Student: The target is a DNA-binding transcriptional regulator of the MarR family, and its site spans several helices and nearby loops.

Target sequence: MAESATAAEPTKRTRISAVSAWESLFRAQVAVMRTLAAEFPTRDISFNEYDVLFNLSRQPNRELRLRDLNKHVLLTQPSVSRLVDRLVARGLVAKCPEPSDARGTVIRLTDTGYDMFRRVAVDHMKTITDRVGGRLTPEELETLAVLCDKLRDAS

Starting minibinder: QSFYEELQEMKRELKEMIEEVEASGADDEDARFFLEQLSLQLMNGFVIYDFLNDGGDDFEEEFFQ

Computed backbone of the complex, before any changes:
């Protein structure tokens, strides 16, 4: 009572505002993550299948040795080979013998597989921009980026 | 640190986390879901990077048509 001199001062209100802002940022990130996961176009390919196509698309000839593909994909499935077999069955990738080592297998993204990858990527980019930009004005988007950059740079 | 370098560092860290969860043998749906979401965000980061640096006019036309 005597030690609780005045009502909430600017410093206390600033600390409460910082906690509230962090909570809002955290909850927004979680909500966006959940929405993007739910709206990934899984009817076309699974997320794990997309991961394979994506990693192949980044290679110079859109191909990798099967063993090297394991190192590039984010999933740690013991069944990367089985996943590749499903993609081969769909005509999205092809298995070829390695020219310099008959024991090696090269996985190559087919033209059909590349087109599928691009369509899924474009569709998902639209989802990202809709969920981030569809609720904010261009001015609010710029303010958000500036504020996030300030938080990132303050460390 | 450039955006691309940040994406590469995140990829390495995420792969380590995925390997830890799988090595644990736990059937943890929440951990798996969370790691899948981070993987998707990371891949979206690479797609965005490629779009801004390697996409060309044809890609932008398709996206904005």
């Amino acid at each position: 009572m005597a030690e609780s001199a005045t009502a909430a001062e600017p410093t206390k209100r600033t600390r409460i505002s910082a906690v509230s802002a962090w909570e809002s940022l955290f909850r927004a990130q979680v909500a966006v993550m959940r929405t993007l996961a739910a709206e990934f176009p899984t009817r076309d390919i699974s997320f794990n299948e997309y991961d394979v196509l994506f990693n192949l698309s980044r290679q110079p000839n859109r191909e990798l040795r099967l063993r090297d593909l394991n190192k590039h994909v984010l999933l740690t499935q013991p069944s990367v080979s089985r996943l590749v077999d499903r993609l081969v069955a769909r005509g999205l990738v092809a298995k070829c013998p390695e020219p310099s080592d008959a024991r090696g297998t090269v996985i190559r993204l087919t033209d059909t597989g590349y087109d599928m990858f691009r369509r899924v990527a474009v569709d998902h980019m639209k989802t990202i921009t809709d969920r981030v930009g569809g609720r904010l004005t261009p001015e609010e988007l710029e303010t958000l980026a500036v504020l996030c950059d300030k938080l990132r740079d303050a460390s | 640190q450039s955006f691309y370098e940040e994406l590469q560092e995140m990829k390495r860290e995420l792969k380590e986390m995925i390997e830890e969860v799988e090595a644990s043998g736990a059937d943890d749906e929440d951990a798996r879901f969370f790691l899948e979401q981070l993987s998707l965000q990371l891949m979206n980061g690479f797609v965005i990077y490629d779009f801004l640096n390697d996409g060309g006019d044809d890609f932008e036309e398709e996206f904005f048509q």

How do they meet?

Tutor: All structures and binding effects here are computational predictions, with no experimental measurements behind them. Binder helix 1 lies along the target loop around Leu74, helix 2 runs past target Phe47 and Phe54, and helix 3 rests near target Val122. Each step mutates the best design so far and is compared with it.

Student: What does S39K/F46E/D50A do?

Tutor: It brings a large predicted gain and is carried forward. In helix 2, binder Lys39 packs on target Leu74, which serine only grazed. Binder Ala50 trades a salt bridge with target Arg58 for packing on target Phe117, a nonpolar neighbor that plausibly suits alanine. Binder Glu46 keeps the contact with target Phe54 but sits near the like-charged target Asp51. No single mutation can take the credit.

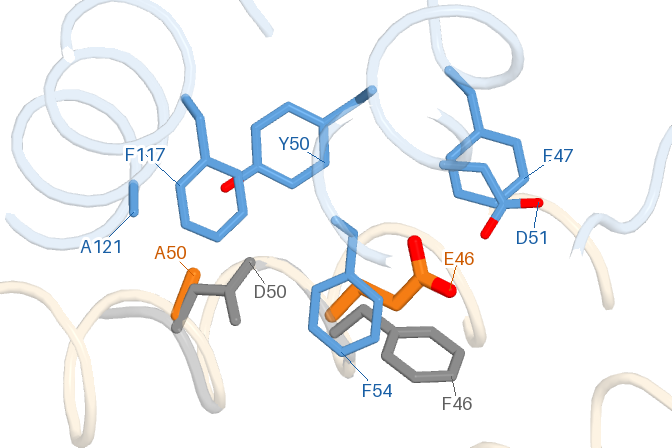
F46E/D50A near target Asp51, Phe54 and Phe117, with the old binder laid onto the new pose, old side chains gray, new ones orange and target residues blue. Throughout, dashed lines are the polar contacts of just the one model drawn; a bond that most other predictions lack is treated as absent in the text.

Student: And K15R/E19Y/L42I?

Tutor: Computed binding goes down. Binder Arg15 keeps lysine's hydrogen bonds to the backbone of target Asn70 and Val73 but leaves target Thr76. Binder Tyr19 finds no steady partner, and binder Ile42 loses leucine's contact with target Phe47, perhaps because it branches differently.

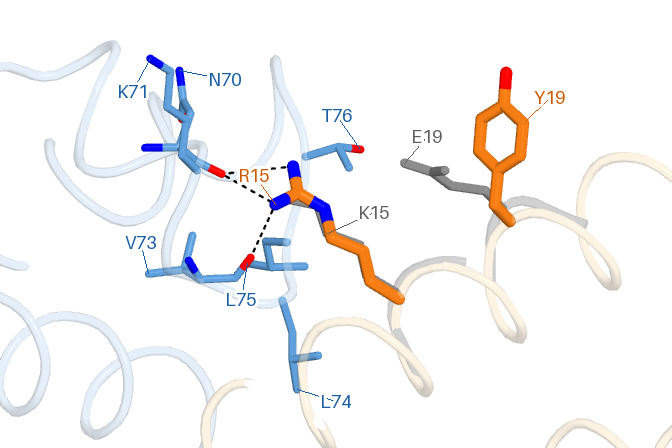
K15R/E19Y beside target Asn70, Val73, Leu74 and Thr76.

Student: What about Y4S, early in helix 1?

Tutor: It is predicted to weaken binding. The binder's tyrosine packs on target Phe54 and Arg58, whereas serine offers only a hydrogen bond to that arginine. The ring's broad surface seems to be worth more.

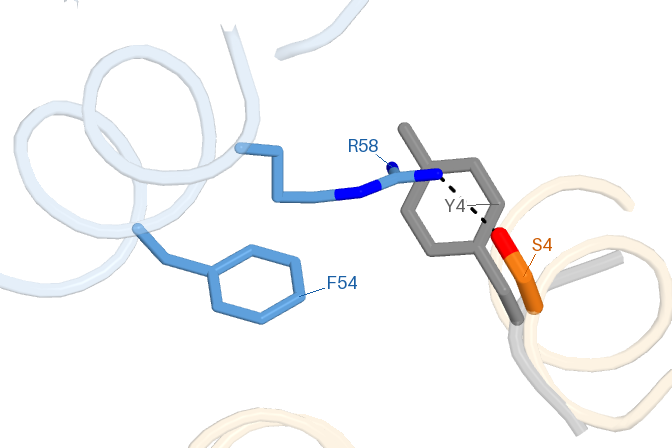
Y4S with target Phe54 and Arg58.

Student: How does L7F fare?

Tutor: It comes out behind in the prediction. Binder Leu7 only brushes target Phe54, and the larger ring makes no steady contact. Binder Leu42 also loses target Phe47, so the extra bulk may disturb neighboring packing.

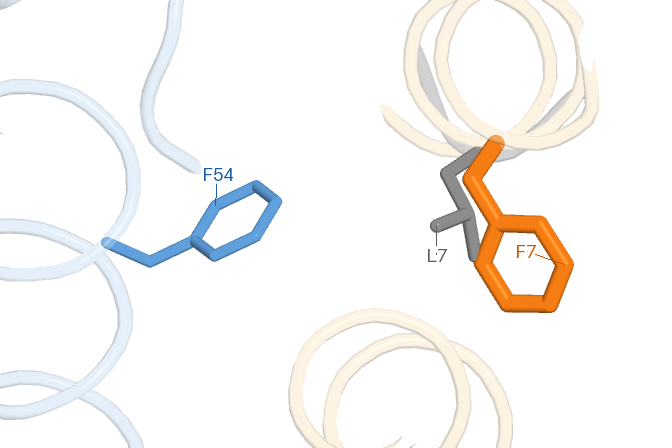
L7F near target Phe54.

Student: Suppose K39G removes that side chain altogether?

Tutor: Computed binding is about the same, so Lys39 stays. Glycine gives up most of the packing on target Leu74, which suggests that the binder's lysine contributes little on its own.

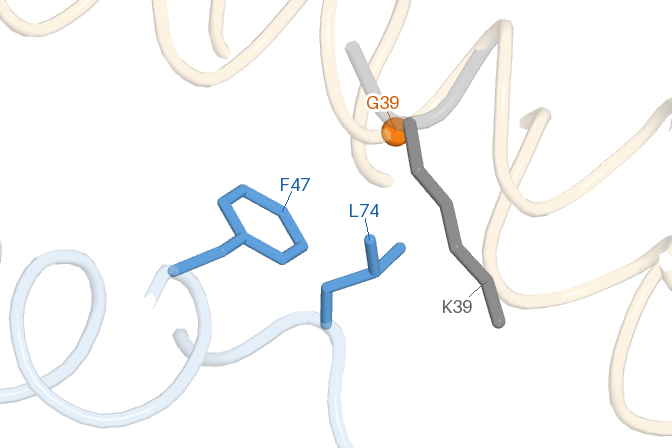
K39G near target Phe47 and Leu74.

Student: And M43V, in the middle of helix 2?

Tutor: The prediction is essentially unchanged, and the mutation is not kept. Like methionine, binder Val43 packs on target Phe40 and Phe47, and it adds target Tyr50. This aromatic patch appears to accept either nonpolar side chain.

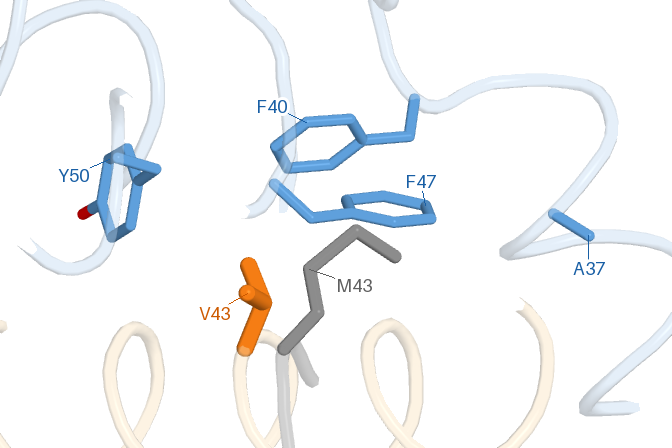
M43V among target Phe40, Phe47 and Tyr50.

Student: What happens with K11T/N53E/G55D?

Tutor: That is computed to be unfavorable. Binder Lys11 forms a salt bridge with target Asp51 and hydrogen bonds to target Asn55 and the His72 backbone. Short, uncharged threonine keeps only packing on target Leu74. Binder Glu53 has no steady partner, and binder Asp55's new hydrogen bond to target Tyr114 apparently cannot compensate.

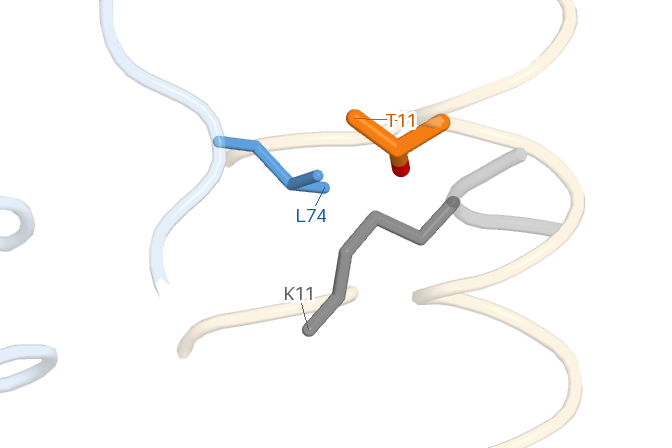
K11T beside target Leu74, with the old binder laid onto the new pose.

Student: And L7R/K15R/L40E?

Tutor: It gives a predicted loss. Binder Arg7 makes no steady contact, while binder Arg15 still bonds to the target loop's backbone. Binder Glu40 packs on target Ala37 as leucine does, but putting a charge against a nonpolar neighbor may be costly.

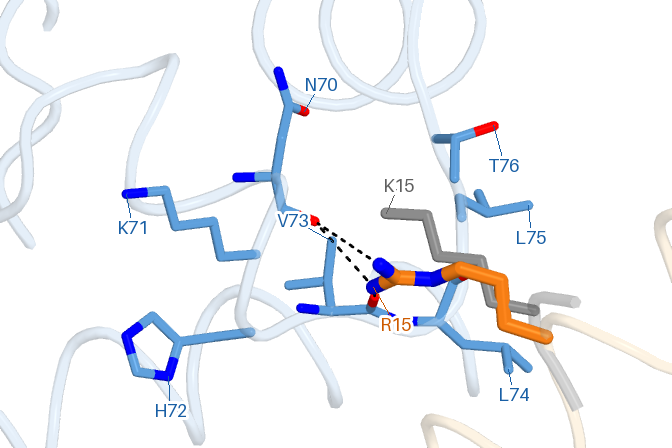
K15R along the target loop from Asn70 to Thr76.

Student: What about Y4R/K15R/L42K?

Tutor: The predicted loss is large. The binder's placement becomes too uncertain to describe new contacts. Charged side chains replace binder Tyr4 and Leu42, which pack on target Phe54 and Phe47 respectively, so lost nonpolar packing is a possible cause.

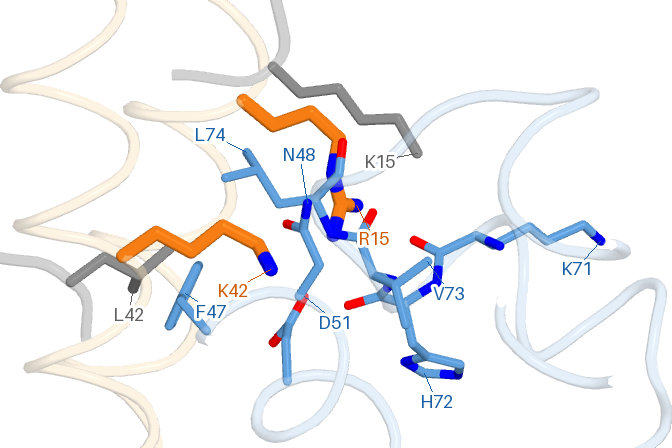
K15R/L42K near target Phe47, Val73 and Leu74, with the variant laid onto the earlier design's pose.

Student: Does I48S change things?

Tutor: Computed binding holds level, and Ile48 stays. Binder Ser48 still touches target Met125, so this helix 2 position seems not to need a large hydrophobic group.

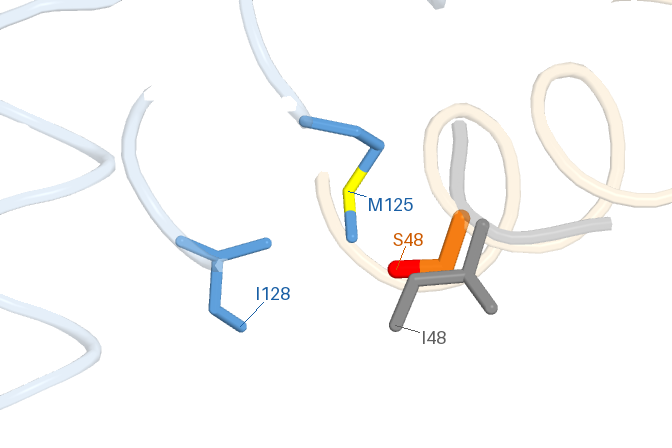
I48S near target Met125 and Ile128.

Student: And I18R/E62M/F63W?

Tutor: It comes out about even in the prediction and is set aside. Binder Arg18 loosens the contact with target Leu74. In helix 3, binder Met62 swaps a salt bridge with target Arg119 for packing on target Val122 and Lys126, while binder Trp63 loses phenylalanine's contacts. Gains and losses may cancel.

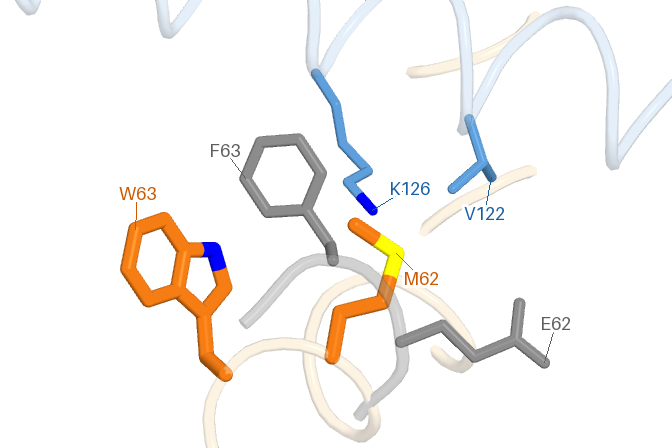
E62M/F63W near target Val122 and Lys126, with the old binder laid onto the new pose.

Student: How about F51L?

Tutor: Computed binding goes down. Both binder side chains pack on target Met125, so the contacts don't explain it. Perhaps the ring covers that nonpolar surface more fully.

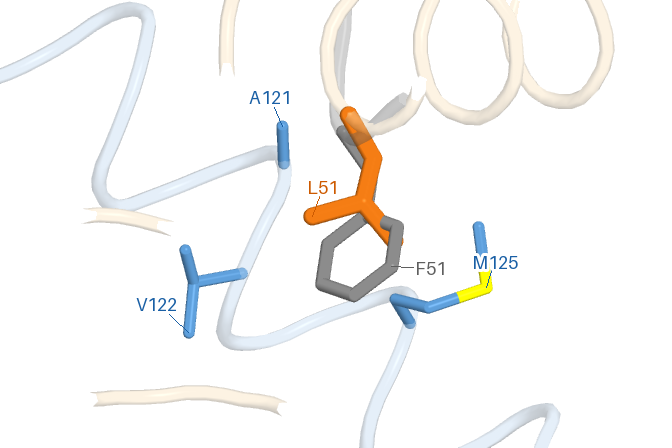
F51L beside target Ala121, Val122 and Met125.

Student: What does E19Y/V47L/F63Q do?

Tutor: It is predicted to weaken binding. The pose shifts, and binder Tyr4 loses target Phe54 and Arg58. Binder Leu47 gains target Met125 but loses target Tyr50, and may be too large for valine's place. Neither binder Tyr19 nor Gln63 makes steady contact.

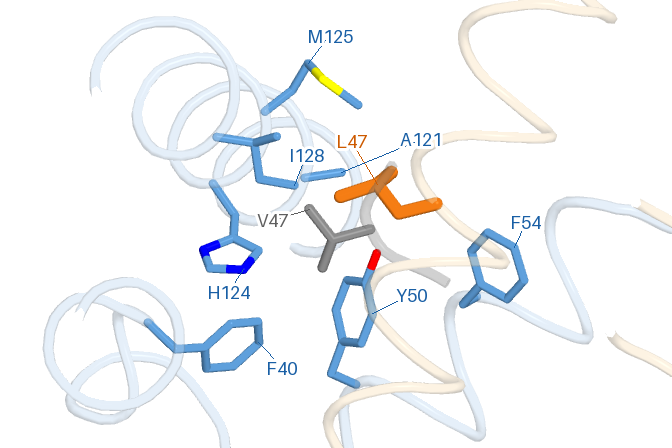
V47L among target Tyr50, Ala121, His124 and Met125.

Student: And K15V/M43D/F59I?

Tutor: That comes out behind in the prediction. Valine's side chain cannot make binder Lys15's hydrogen bonds to the target loop. Binder Asp43 loses target Phe40 and brings a charge to the aromatic patch, while binder Ile59 loses target Arg118 and Val122. Any of these could contribute.

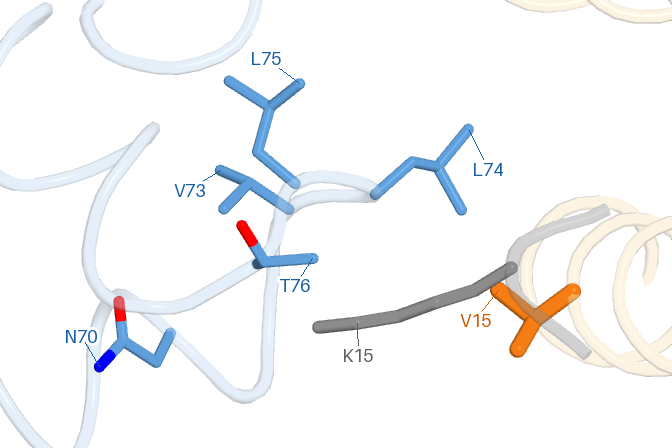
K15V near target Asn70, Val73 and Leu74.

Student: What about F59L alone?

Tutor: It is computed to be favorable and joins the best design so far. Binder Leu59 packs on target Arg118 and Val122 just as phenylalanine does, so the contacts offer no explanation. Leucine may fit more comfortably, and isoleucine's lost contacts suggest that shape matters.

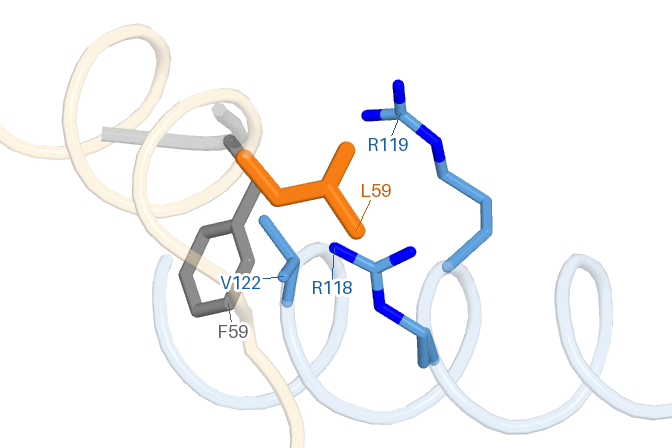
F59L near target Arg118, Arg119 and Val122.

Student: And K11R/Q41N?

Tutor: There is no appreciable predicted change, so neither is kept. Binder Arg11 retains the salt bridge with target Asp51 and the bond to the target His72 backbone, probably covering much of lysine's role. The shorter binder Asn41 loses a hydrogen bond to target Gln29 but still packs on target Met33.

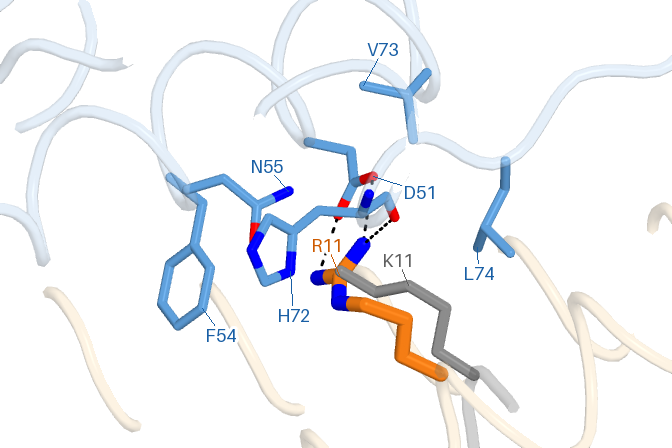
K11R near target Asp51, Asn55 and His72.

Student: What comes of E46F/F51Y?

Tutor: Computed binding stays about where it is, and neither is adopted. Restoring binder Phe46 removes the like charge near target Asp51 and adds packing on target Tyr50. Binder Tyr51 keeps the ring's contacts with target Ala121, Val122 and Met125. This hints that Glu46 is not essential to the earlier predicted gain.

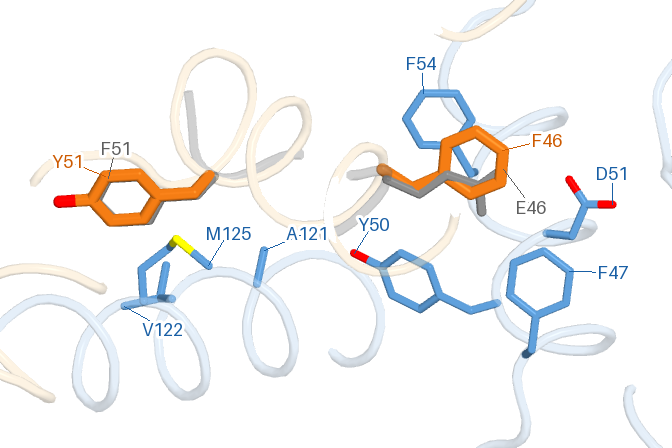
E46F/F51Y among target Tyr50, Asp51, Phe54, Val122 and Met125.

Student: And L14T/M43Q/F51L?

Tutor: It gives a predicted loss. Binder Thr14 still touches target Leu74, and binder Gln43 still touches target Phe40 and Phe47, though both bring polar groups to nonpolar surfaces. Binder Leu51 keeps target Met125 but loses Ala121 and Val122, in keeping with its predicted loss alone.

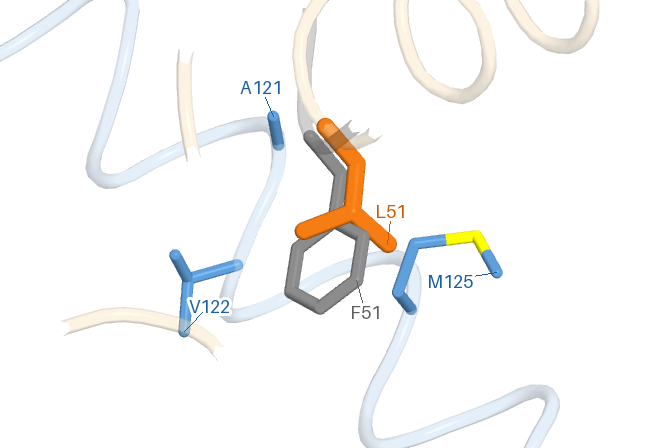
F51L with target Ala121, Val122 and Met125.

Student: What about E46R/F63I?

Tutor: Computed binding goes up, and both are kept. Binder Arg46 turns a likely repulsion with target Asp51 into a salt bridge and still packs on target Phe54, although binder Lys11 loses its own bridge to that aspartate. Binder Ile63 packs on target Val122, Asp123 and Lys126, giving up Met125 and Thr129, and binder Phe64 gains target Val122. The charge pairing is an attractive explanation, but neither mutation is isolated.

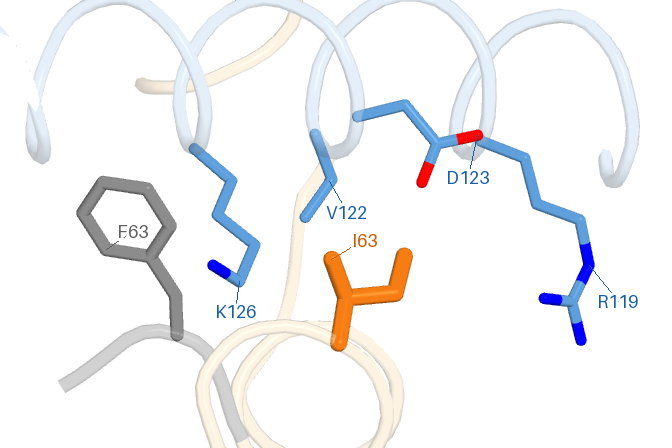
F63I near target Val122, Asp123 and Lys126, with the old binder laid onto the new pose.

Student: Which design is best overall?

Tutor: That one, carrying S39K/F46R/D50A/F59L/F63I relative to the start. Its predicted gain over the start is large, and its interface is modelled with confidence.

Final binder: QSFYEELQEMKRELKEMIEEVEASGADDEDARFFLEQLKLQLMNGRVIYAFLNDGGDDLEEEIFQ

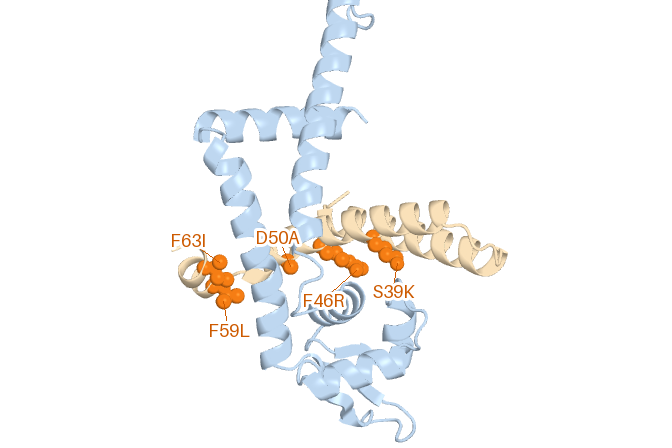
The whole final complex, with the target pale blue, the binder pale orange and side chains that differ from the start as orange spheres.

Student: So what does this target want from a binder?

Tutor: The predictions favor broad nonpolar packing with well-placed charges. Single mutations give the clearest evidence: binder Tyr4 against target Phe54 and Arg58, an aromatic ring at binder position 51 over target Met125, and binder Leu59 against target Arg118 and Val122.

Combined mutations suggest keeping binder position 43 nonpolar in the aromatic patch, with binder Leu42 and Val47 nearby and Leu14 on target Leu74. They also favor long, positive side chains at binder positions 11 and 15, binder Arg46 opposite target Asp51, binder Ala50 against target Phe117, and binder Ile63 on target Val122. Binder positions 39 and 48 appear tolerant of small side chains.

The predictions argue against replacing the ring at binder position 4 or 51 with a smaller side chain, adding bulk at position 7 and, more tentatively, putting charges at positions 40, 42 or 43, which face nonpolar target surfaces.